The starting design is a 70-residue helical minibinder that lays its first two helices against a mostly helical face of its target, the anti-sigma F factor antagonist from Bacillota.

Target sequence: MILKTERQGANLIVFIDGELDLETAPLFKETIEKKLNQYESVRHLILDLEKVSFIDSSGLGAILGRYKRLSGQGGKISAIKVSQPVKRIFELSGLLKVVKIYENRQQALDNK

Starting design: SELRRILRMLVDLFRNADEDDDDVVDFAEFFYEYAKEEGLAEDPPWREALEAVEEFMERVRARREERERQ

Backbone model:
């Protein structure tokens, strides 16, 4: 799994290449936690899932944990470029109640 | 069948999940409450997934009690 991040003001965009599962969830969690500790002004975490083909329960838990931290600070989490299989996993797991899906980065940035 | 496949994936993951993984524990609690709030607890495919969550949470409880004795 390869992670890249980009900060734009109060937005932190995370580009994920690979699967988000038991083996990769720790790196995902550590990377985002480090950035949030470094940039305390971040209120909107945007996950770019274009290159994510699969998310298991470990991945869903890691996403939920980041949501809980951000929502505690008045922030939010969004996902963009979500494949239909991954969107269905979000729908059936209930994560769509806490993760808002947009088609692209600009839409996510415009709807703070 | 897509619904059954995804719920089967969740059942398998909860049955094999690490009781010490706090993110998975949090997700299990979240999923349980979500299914109850949506009135899904009595639907057969959802029922099996919720039973897997209940079993997992019992293992979590037992693991926490064991650590408290150590």
């Amino acid at each position: 799994m390869i992670l890249k991040t980009e900060r734009q003001g109060a937005n932190l965009i995370v580009f994920i290449d690979g699967e988000l599962d038991l083996e990769t969830a720790p790196l995902f969690k550590e990377t985002i936690e480090k950035k949030l500790n470094q940039y305390e002004s971040v209120r909107h975490l945007i996950l770019d899932l274009e290159k994510v083909s699969f998310i298991d329960s470990s991945g869903l838990g890691a996403i939920l944990g980041r949501y809980k931290r951000l929502s505690g600070q008045g922030g939010k989490i969004s996902a963009i470029k979500v494949s239909q299989p991954v969107k269905r996993i979000f729908e059936l797991s209930g994560l769509l109640k806490v993760v808002k899906i947009y088609e692209n980065r600009q839409q996510a940035l415009d709807n703070k | 069948s897509e619904l059954r496949r995804i719920l089967r994936m969740l059942v398998d993951l909860f049955r094999n999940a690490d009781e010490d993984d706090d993110d998975v524990v949090d997700f299990a609690e979240f999923f349980y409450e979500y299914a109850k709030e949506e009135g899904l607890a009595e639907d057969p495919p959802w029922r099996e997934a919720l039973e897997a969550v209940e079993e997992f949470m019992e293992r979590v409880r037992a693991r926490r009690e064991e650590r408290e004795r150590q």

All structures and effects described here come from computation, not from experiment.

On the binder's first helix, Leu3 and Ile6 meet target Leu92, and Glu2 pairs with target Arg88. The second helix sets Phe27, Phe30, Phe31 and Tyr34 along a largely nonpolar patch that includes target Leu60, Gly61, Leu64, Ser93 and Leu95. Around them, binder Asp23, Asp26, Glu37 and Glu38 form salt bridges with a positively charged rim.

The first design changes Phe27 to Thr and Phe30 to Leu. In simulations of the complex, it is predicted to bind less favorably than the starting design. The two rings covered target Leu60, Leu64, Leu95 and Val98, and smaller side chains probably fill that space less well. The variant cannot be placed reliably on the target, so its contacts are unknown.

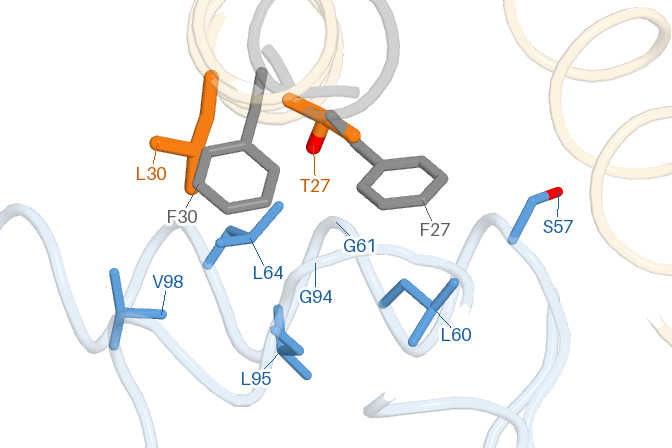
Phe27 to Thr and Phe30 to Leu near target Leu60, Leu64 and Leu95, with old side chains gray, new ones orange and target residues blue. In every panel, a dashed line is a polar contact in that particular model; the discussion ignores those that don't recur across predictions.

With Asp23 to Tyr and Phe31 to Tyr, predicted affinity sinks below that of the starting design. Asp23 paired with target Lys29 and Arg66, while Phe31 rested on target Ser93. No dependable model of the complex emerges, so the lost charge and the added bulk both remain possible causes.

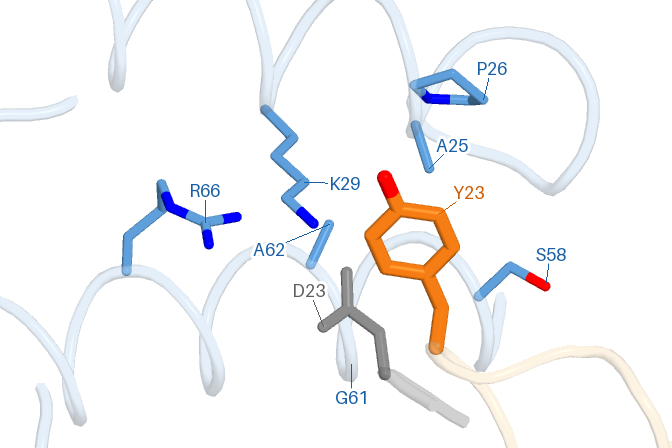
Asp23 to Tyr beside target Lys29, Ala62 and Arg66.

The computed effect of Leu13 to His together with Val24 to His is a large improvement on the starting design. On the first helix, Leu13 touched target Asp56 and Ser57, and His13 keeps only the serine. On the second, His24 grazes target Ser58, where valine sat more firmly. Histidine may suit this polar edge better, and binder Phe27 also gains contact with target Leu64, but the contacts hardly explain so large a gain. Both substitutions are carried forward.

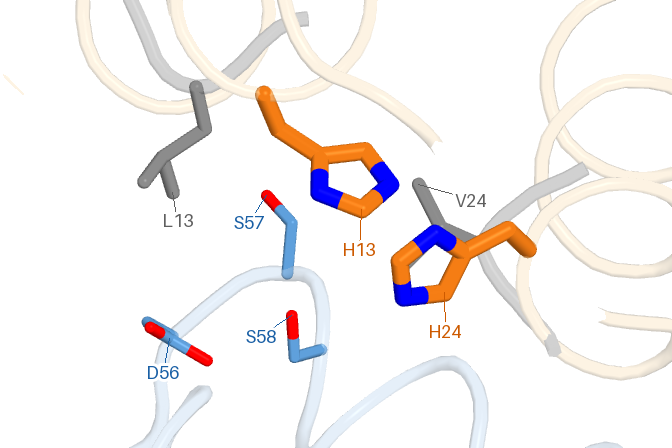
Leu13 to His and Val24 to His beside target Asp56, Ser57 and Ser58.

For Phe27 to Gln, we'd expect binding to be much weaker than that of the best design so far. The ring lay against target Leu60, Gly61, Leu64, Ser93 and Leu95, and with glutamine the binder finds no reliable placement. A polar amide is probably a poor partner for leucines, which cannot replace the hydrogen bonds it makes with water.

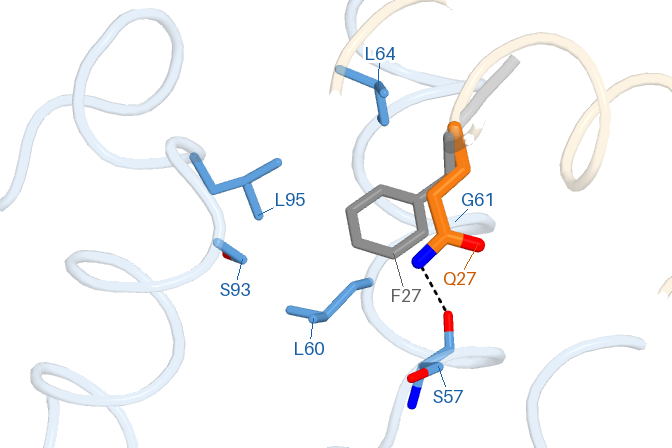
Phe27 to Gln among target Leu60, Leu64 and Leu95.

The design with His24 to Asn and Phe27 to Ile is predicted to bind far less favorably than the best design so far. Asn24 loses the light touch on target Ser58. Ile27 still meets target Leu60, Gly61 and Leu64 but not Ser93 or Leu95, and binder Trp46 leaves target Leu92. Isoleucine branches close to the backbone and may fit awkwardly, though Asn24 could share the blame.

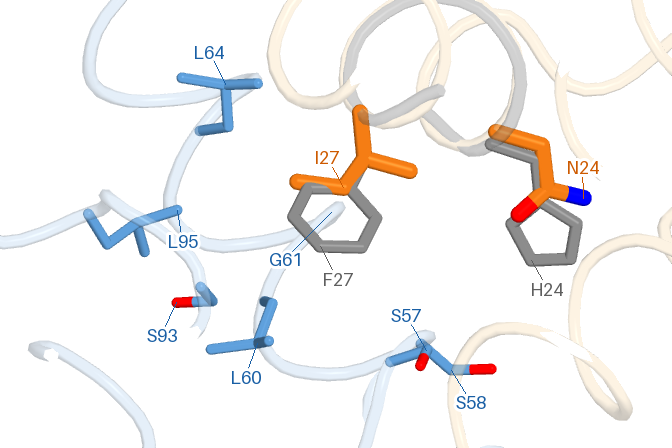
Phe27 to Ile and His24 to Asn with target Ser58, Leu60 and Leu64.

With Ile6 to Phe, predicted affinity rises above that of the best design so far. Isoleucine reached from the first helix to target Arg88, Ile89 and Leu92, whereas the ring lies on Leu92 and Ser93. Its broad, flat face may cover this spot more snugly. Phe6 is carried forward with the two histidines.

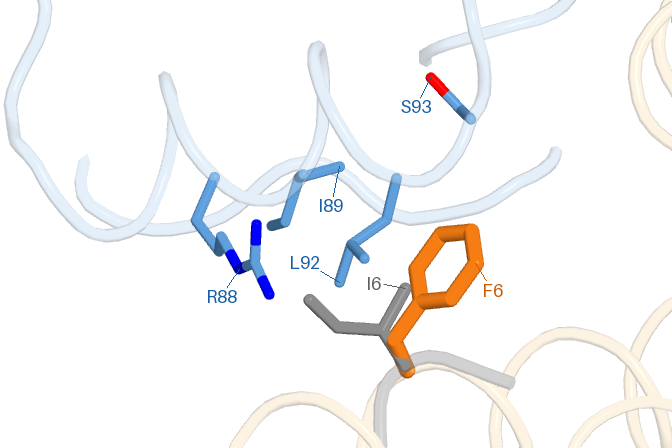
Ile6 to Phe near target Arg88, Ile89, Leu92 and Ser93.

The modelled effect of Phe6 to Leu with Asp26 to Ala is a reduction in binding from the best design so far. Leu6 holds target Leu92 but gives up Ser93. Ala26 cannot make the aspartate's salt bridge to target Lys68, and binder Phe27 and Phe31 also slip off target Ser93. Either substitution could be responsible.

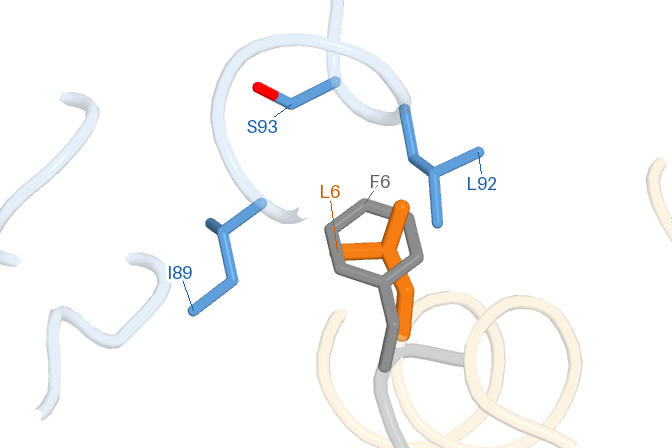
Phe6 to Leu near target Ile89, Leu92 and Ser93.

For Phe30 to Lys, we'd expect far weaker binding than for the best design so far. The ring spanned target Leu64, Gly94, Leu95 and Val98, of which lysine retains only Leu64. The likely cost is lost nonpolar cover, compounded by a positive charge on an oily patch.

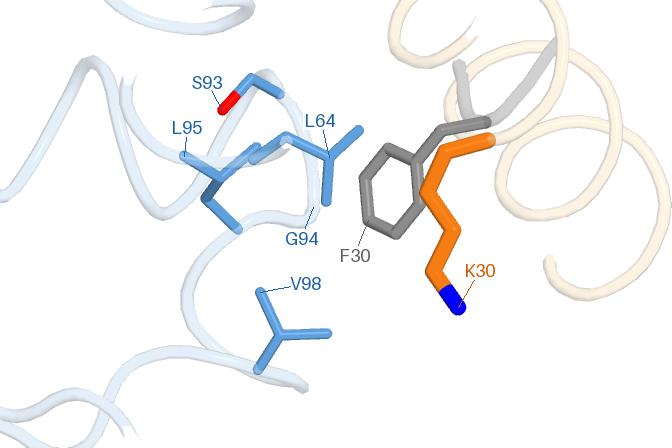
Phe30 to Lys among target Leu64, Gly94, Leu95 and Val98.

In simulations, the His24 to Leu variant is predicted to bind about as favorably as the best design so far. Histidine only brushed target Leu22 and Ser58, while leucine settles against target Ser57 and binder His13 gains a hydrogen bond to target Ser58. Added contacts need not bring a net gain, and His24 stays.

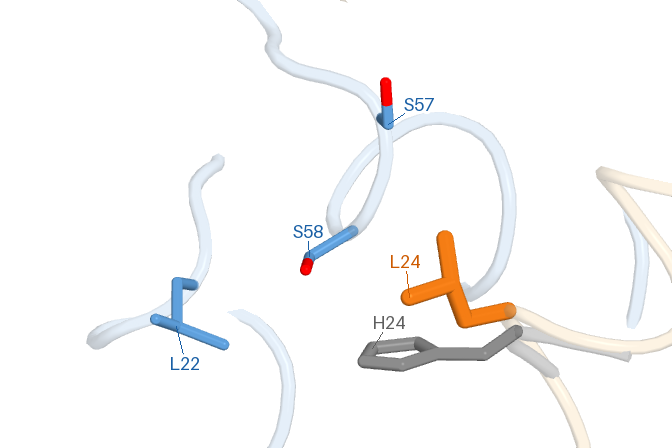
His24 to Leu beside target Leu22, Ser57 and Ser58.

With Phe6 to Thr and His13 to Phe, predicted affinity falls far below that of the best design so far. Thr6 keeps target Leu92 and loses Ser93, while Phe13 lies against target Ser57 and now Ser58 as well. A small polar group faces a leucine and a nonpolar ring faces serines, so both may be mismatched.

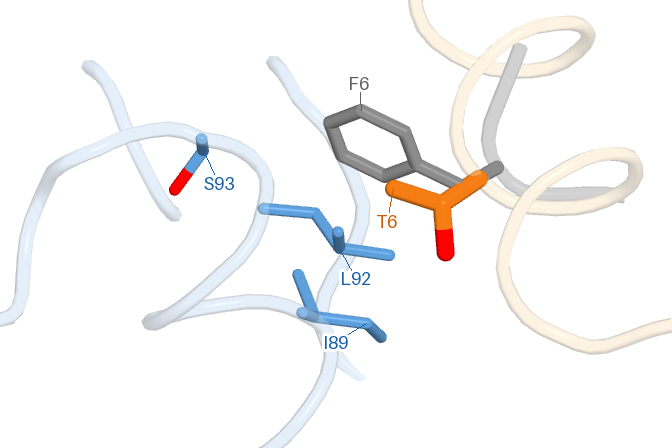
Phe6 to Thr near target Ile89, Leu92 and Ser93.

The computed effect of Phe6 to Val, judged against the best design so far, is a reduction in binding. Valine also reaches target Leu92 but not Ser93. Because this substitution comes alone, it suggests that being nonpolar is not enough here, and that the ring's size or shape matters.

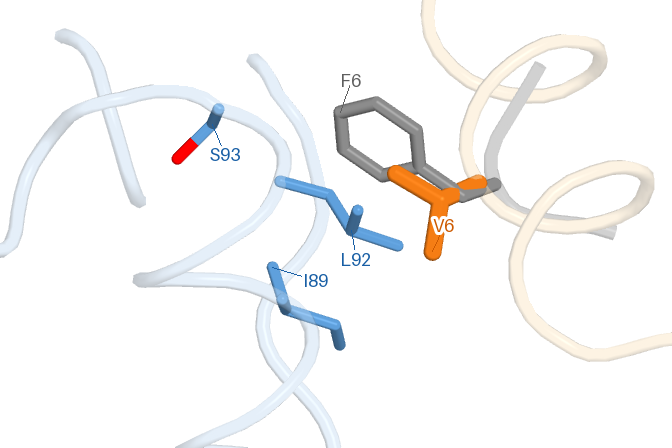
Phe6 to Val near target Ile89, Leu92 and Ser93.

For Phe27 to Asp with Glu38 to Ser, we'd expect much weaker binding than for the best design so far. Glu38 only skimmed target Lys97, whereas Phe27 sat among target Leu60, Leu64 and Leu95. Burying a charge there is the likelier problem, although the modelled complex is too uncertain to show it.

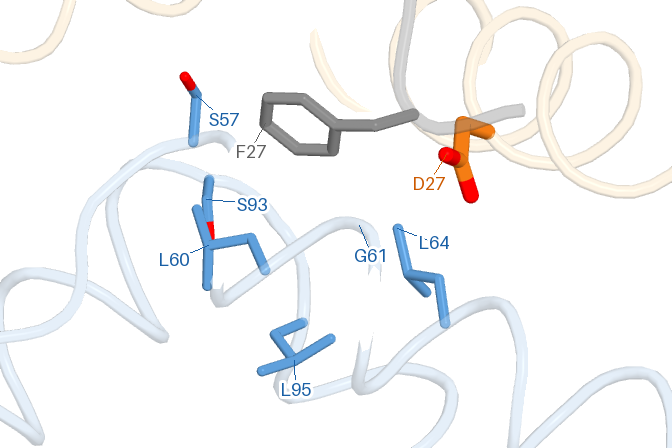
Phe27 to Asp among target Leu60, Leu64 and Leu95.

The Asp23 to Thr design is predicted to bind far less favorably than the best design so far. Threonine keeps contact with target Gly61 and Ala62 and adds Ser58, but it forfeits the salt bridge to Arg66. Binder Tyr34 also loses its hydrogen bond to the backbone of target Glu91. New salt bridges elsewhere, including binder Asp22 with target Lys29, do not compensate, which suggests that the exact placement of the charge matters.

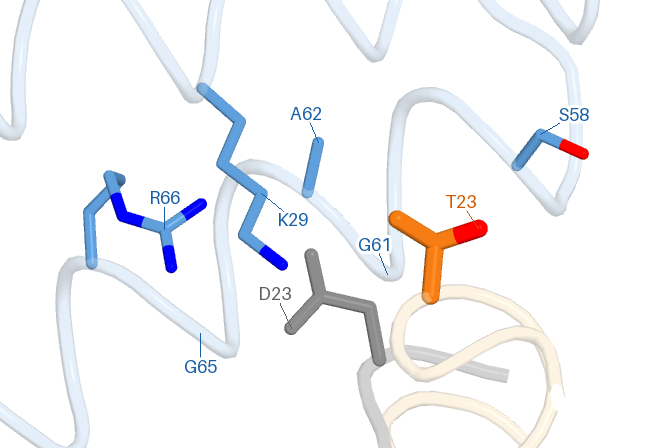
Asp23 to Thr beside target Ser58, Gly61, Ala62 and Arg66.

With Phe6 to Ile and His24 to Ala, predicted affinity drops below that of the best design so far. Ile6 returns to target Arg88, Ile89 and Leu92 at the expense of Ser93, and Ala24 makes no lasting contact. This agrees with the earlier comparison of isoleucine and phenylalanine, though alanine may contribute.

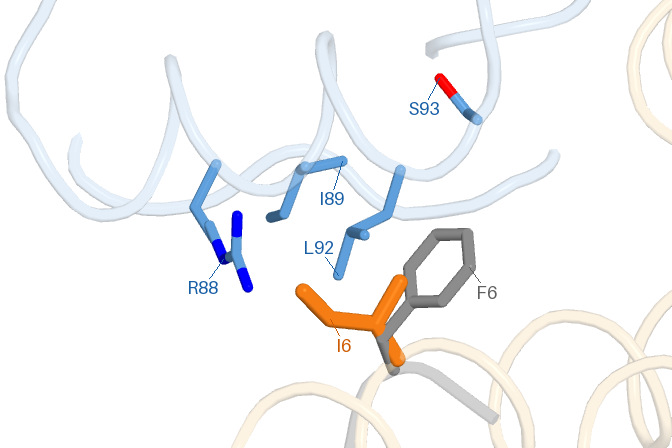
Phe6 to Ile near target Arg88, Ile89, Leu92 and Ser93.

The modelled effect of Glu42 to Gly, judged against the best design so far, is neutral. This binder position lies in a loop, and neither residue holds on to the target, which probably explains the indifference. Glu42 is retained.

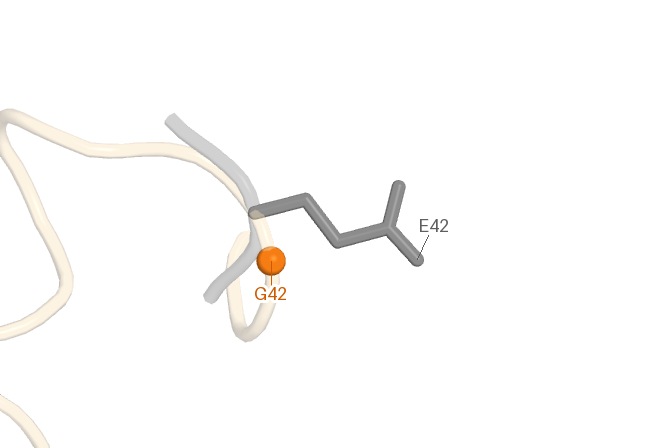
Glu42 to Gly, with no target residue close enough to be drawn.

For Glu38 to Lys, we'd expect binding on par with the best design so far. Glutamate made only glancing contact with target Lys97, and lysine finds no steady partner. The salt bridge here comes and goes between designs, so it probably contributes little. Glu38 stays.

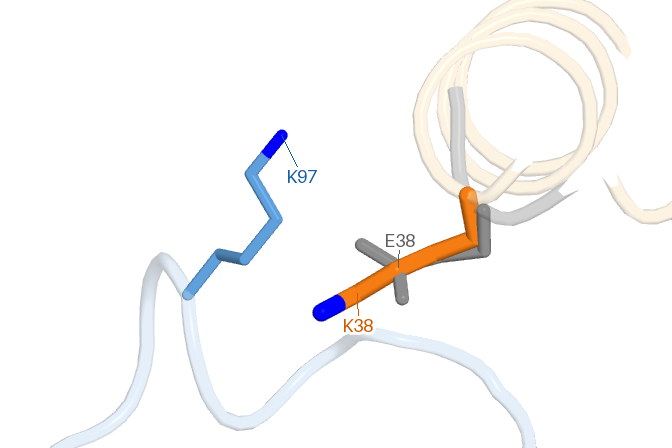
Glu38 to Lys beside target Lys97.

In simulations, the design with Glu2 to Asp and Phe31 to Leu is predicted to bind more favorably than the best design so far. Asp2 preserves the salt bridge to target Arg88 with a shorter side chain, and Leu31 rests on target Ser93 as the ring did. Binder Glu38 pairs with target Lys97, but binder Phe27 loses target Ser93 and Leu95, and binder Tyr34 loses its backbone hydrogen bond. These contacts offer no clear reason for the gain, and neither substitution can be credited alone. Both are carried forward.

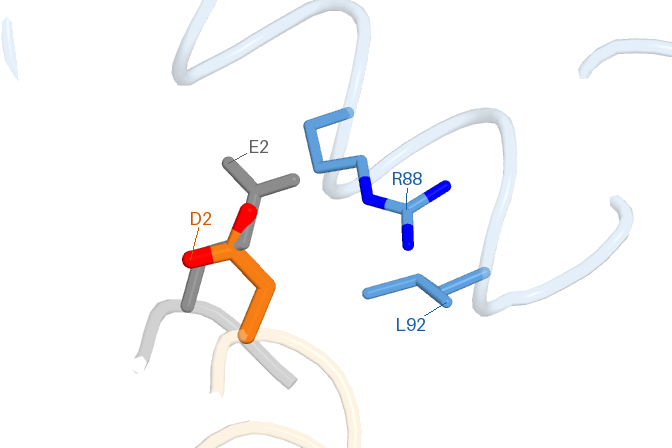
Glu2 to Asp near target Arg88 and Leu92.

With Phe27 to Leu and Tyr34 to Phe, predicted affinity stays about level with the best design so far. Leu27 meets the same target residues as the ring: Ser57, Leu60, Gly61 and Leu64. Phe34 likewise keeps target Ser93, Gly94 and Lys97, and the tyrosine's hydrogen bond was already gone. Similar nonpolar coverage probably explains the tie, and neither substitution is kept.

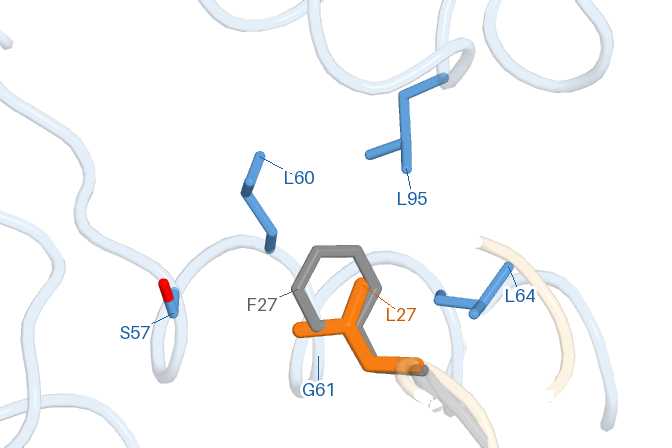
Phe27 to Leu among target Ser57, Leu60, Gly61 and Leu64.

The best design overall carries Glu2 to Asp, Ile6 to Phe, Leu13 to His, Val24 to His and Phe31 to Leu. Its interface is modelled with confidence, and it is predicted to bind far better than the starting design.

Final design: SDLRRFLRMLVDHFRNADEDDDDHVDFAEFLYEYAKEEGLAEDPPWREALEAVEEFMERVRARREERERQ

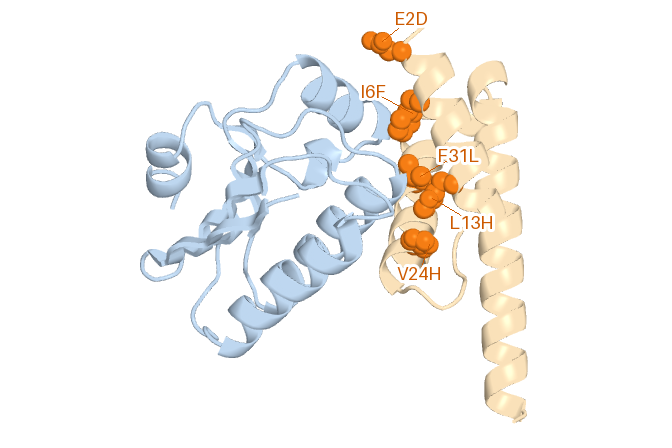
The final complex, with the target pale blue, the binder pale orange and the side chains that differ from the start as orange spheres.

For this target, the predictions favor a nonpolar center with acidic residues around it. Binder positions 27 and 30 want large nonpolar side chains over target Leu60, Leu64 and Leu95. Phenylalanine serves at both, and leucine is tolerated at 27 in the one setting tried. At position 6, phenylalanine against target Leu92 and Ser93 is preferred to smaller residues. On the rim, the strongest case is for binder Asp23 facing target Arg66, with less direct support for acids at 26 and 2 facing target Lys68 and Arg88.

The binder's His13 and His24 are favored as a pair, although leucine does about as well at 24, and Asp2 and Leu31 are likewise favored together. Positions 38 and 42 appear to leave room for change. The things to avoid are polar or charged side chains at 27 and 30, a smaller residue at 6, and loss of the negative charge at 23.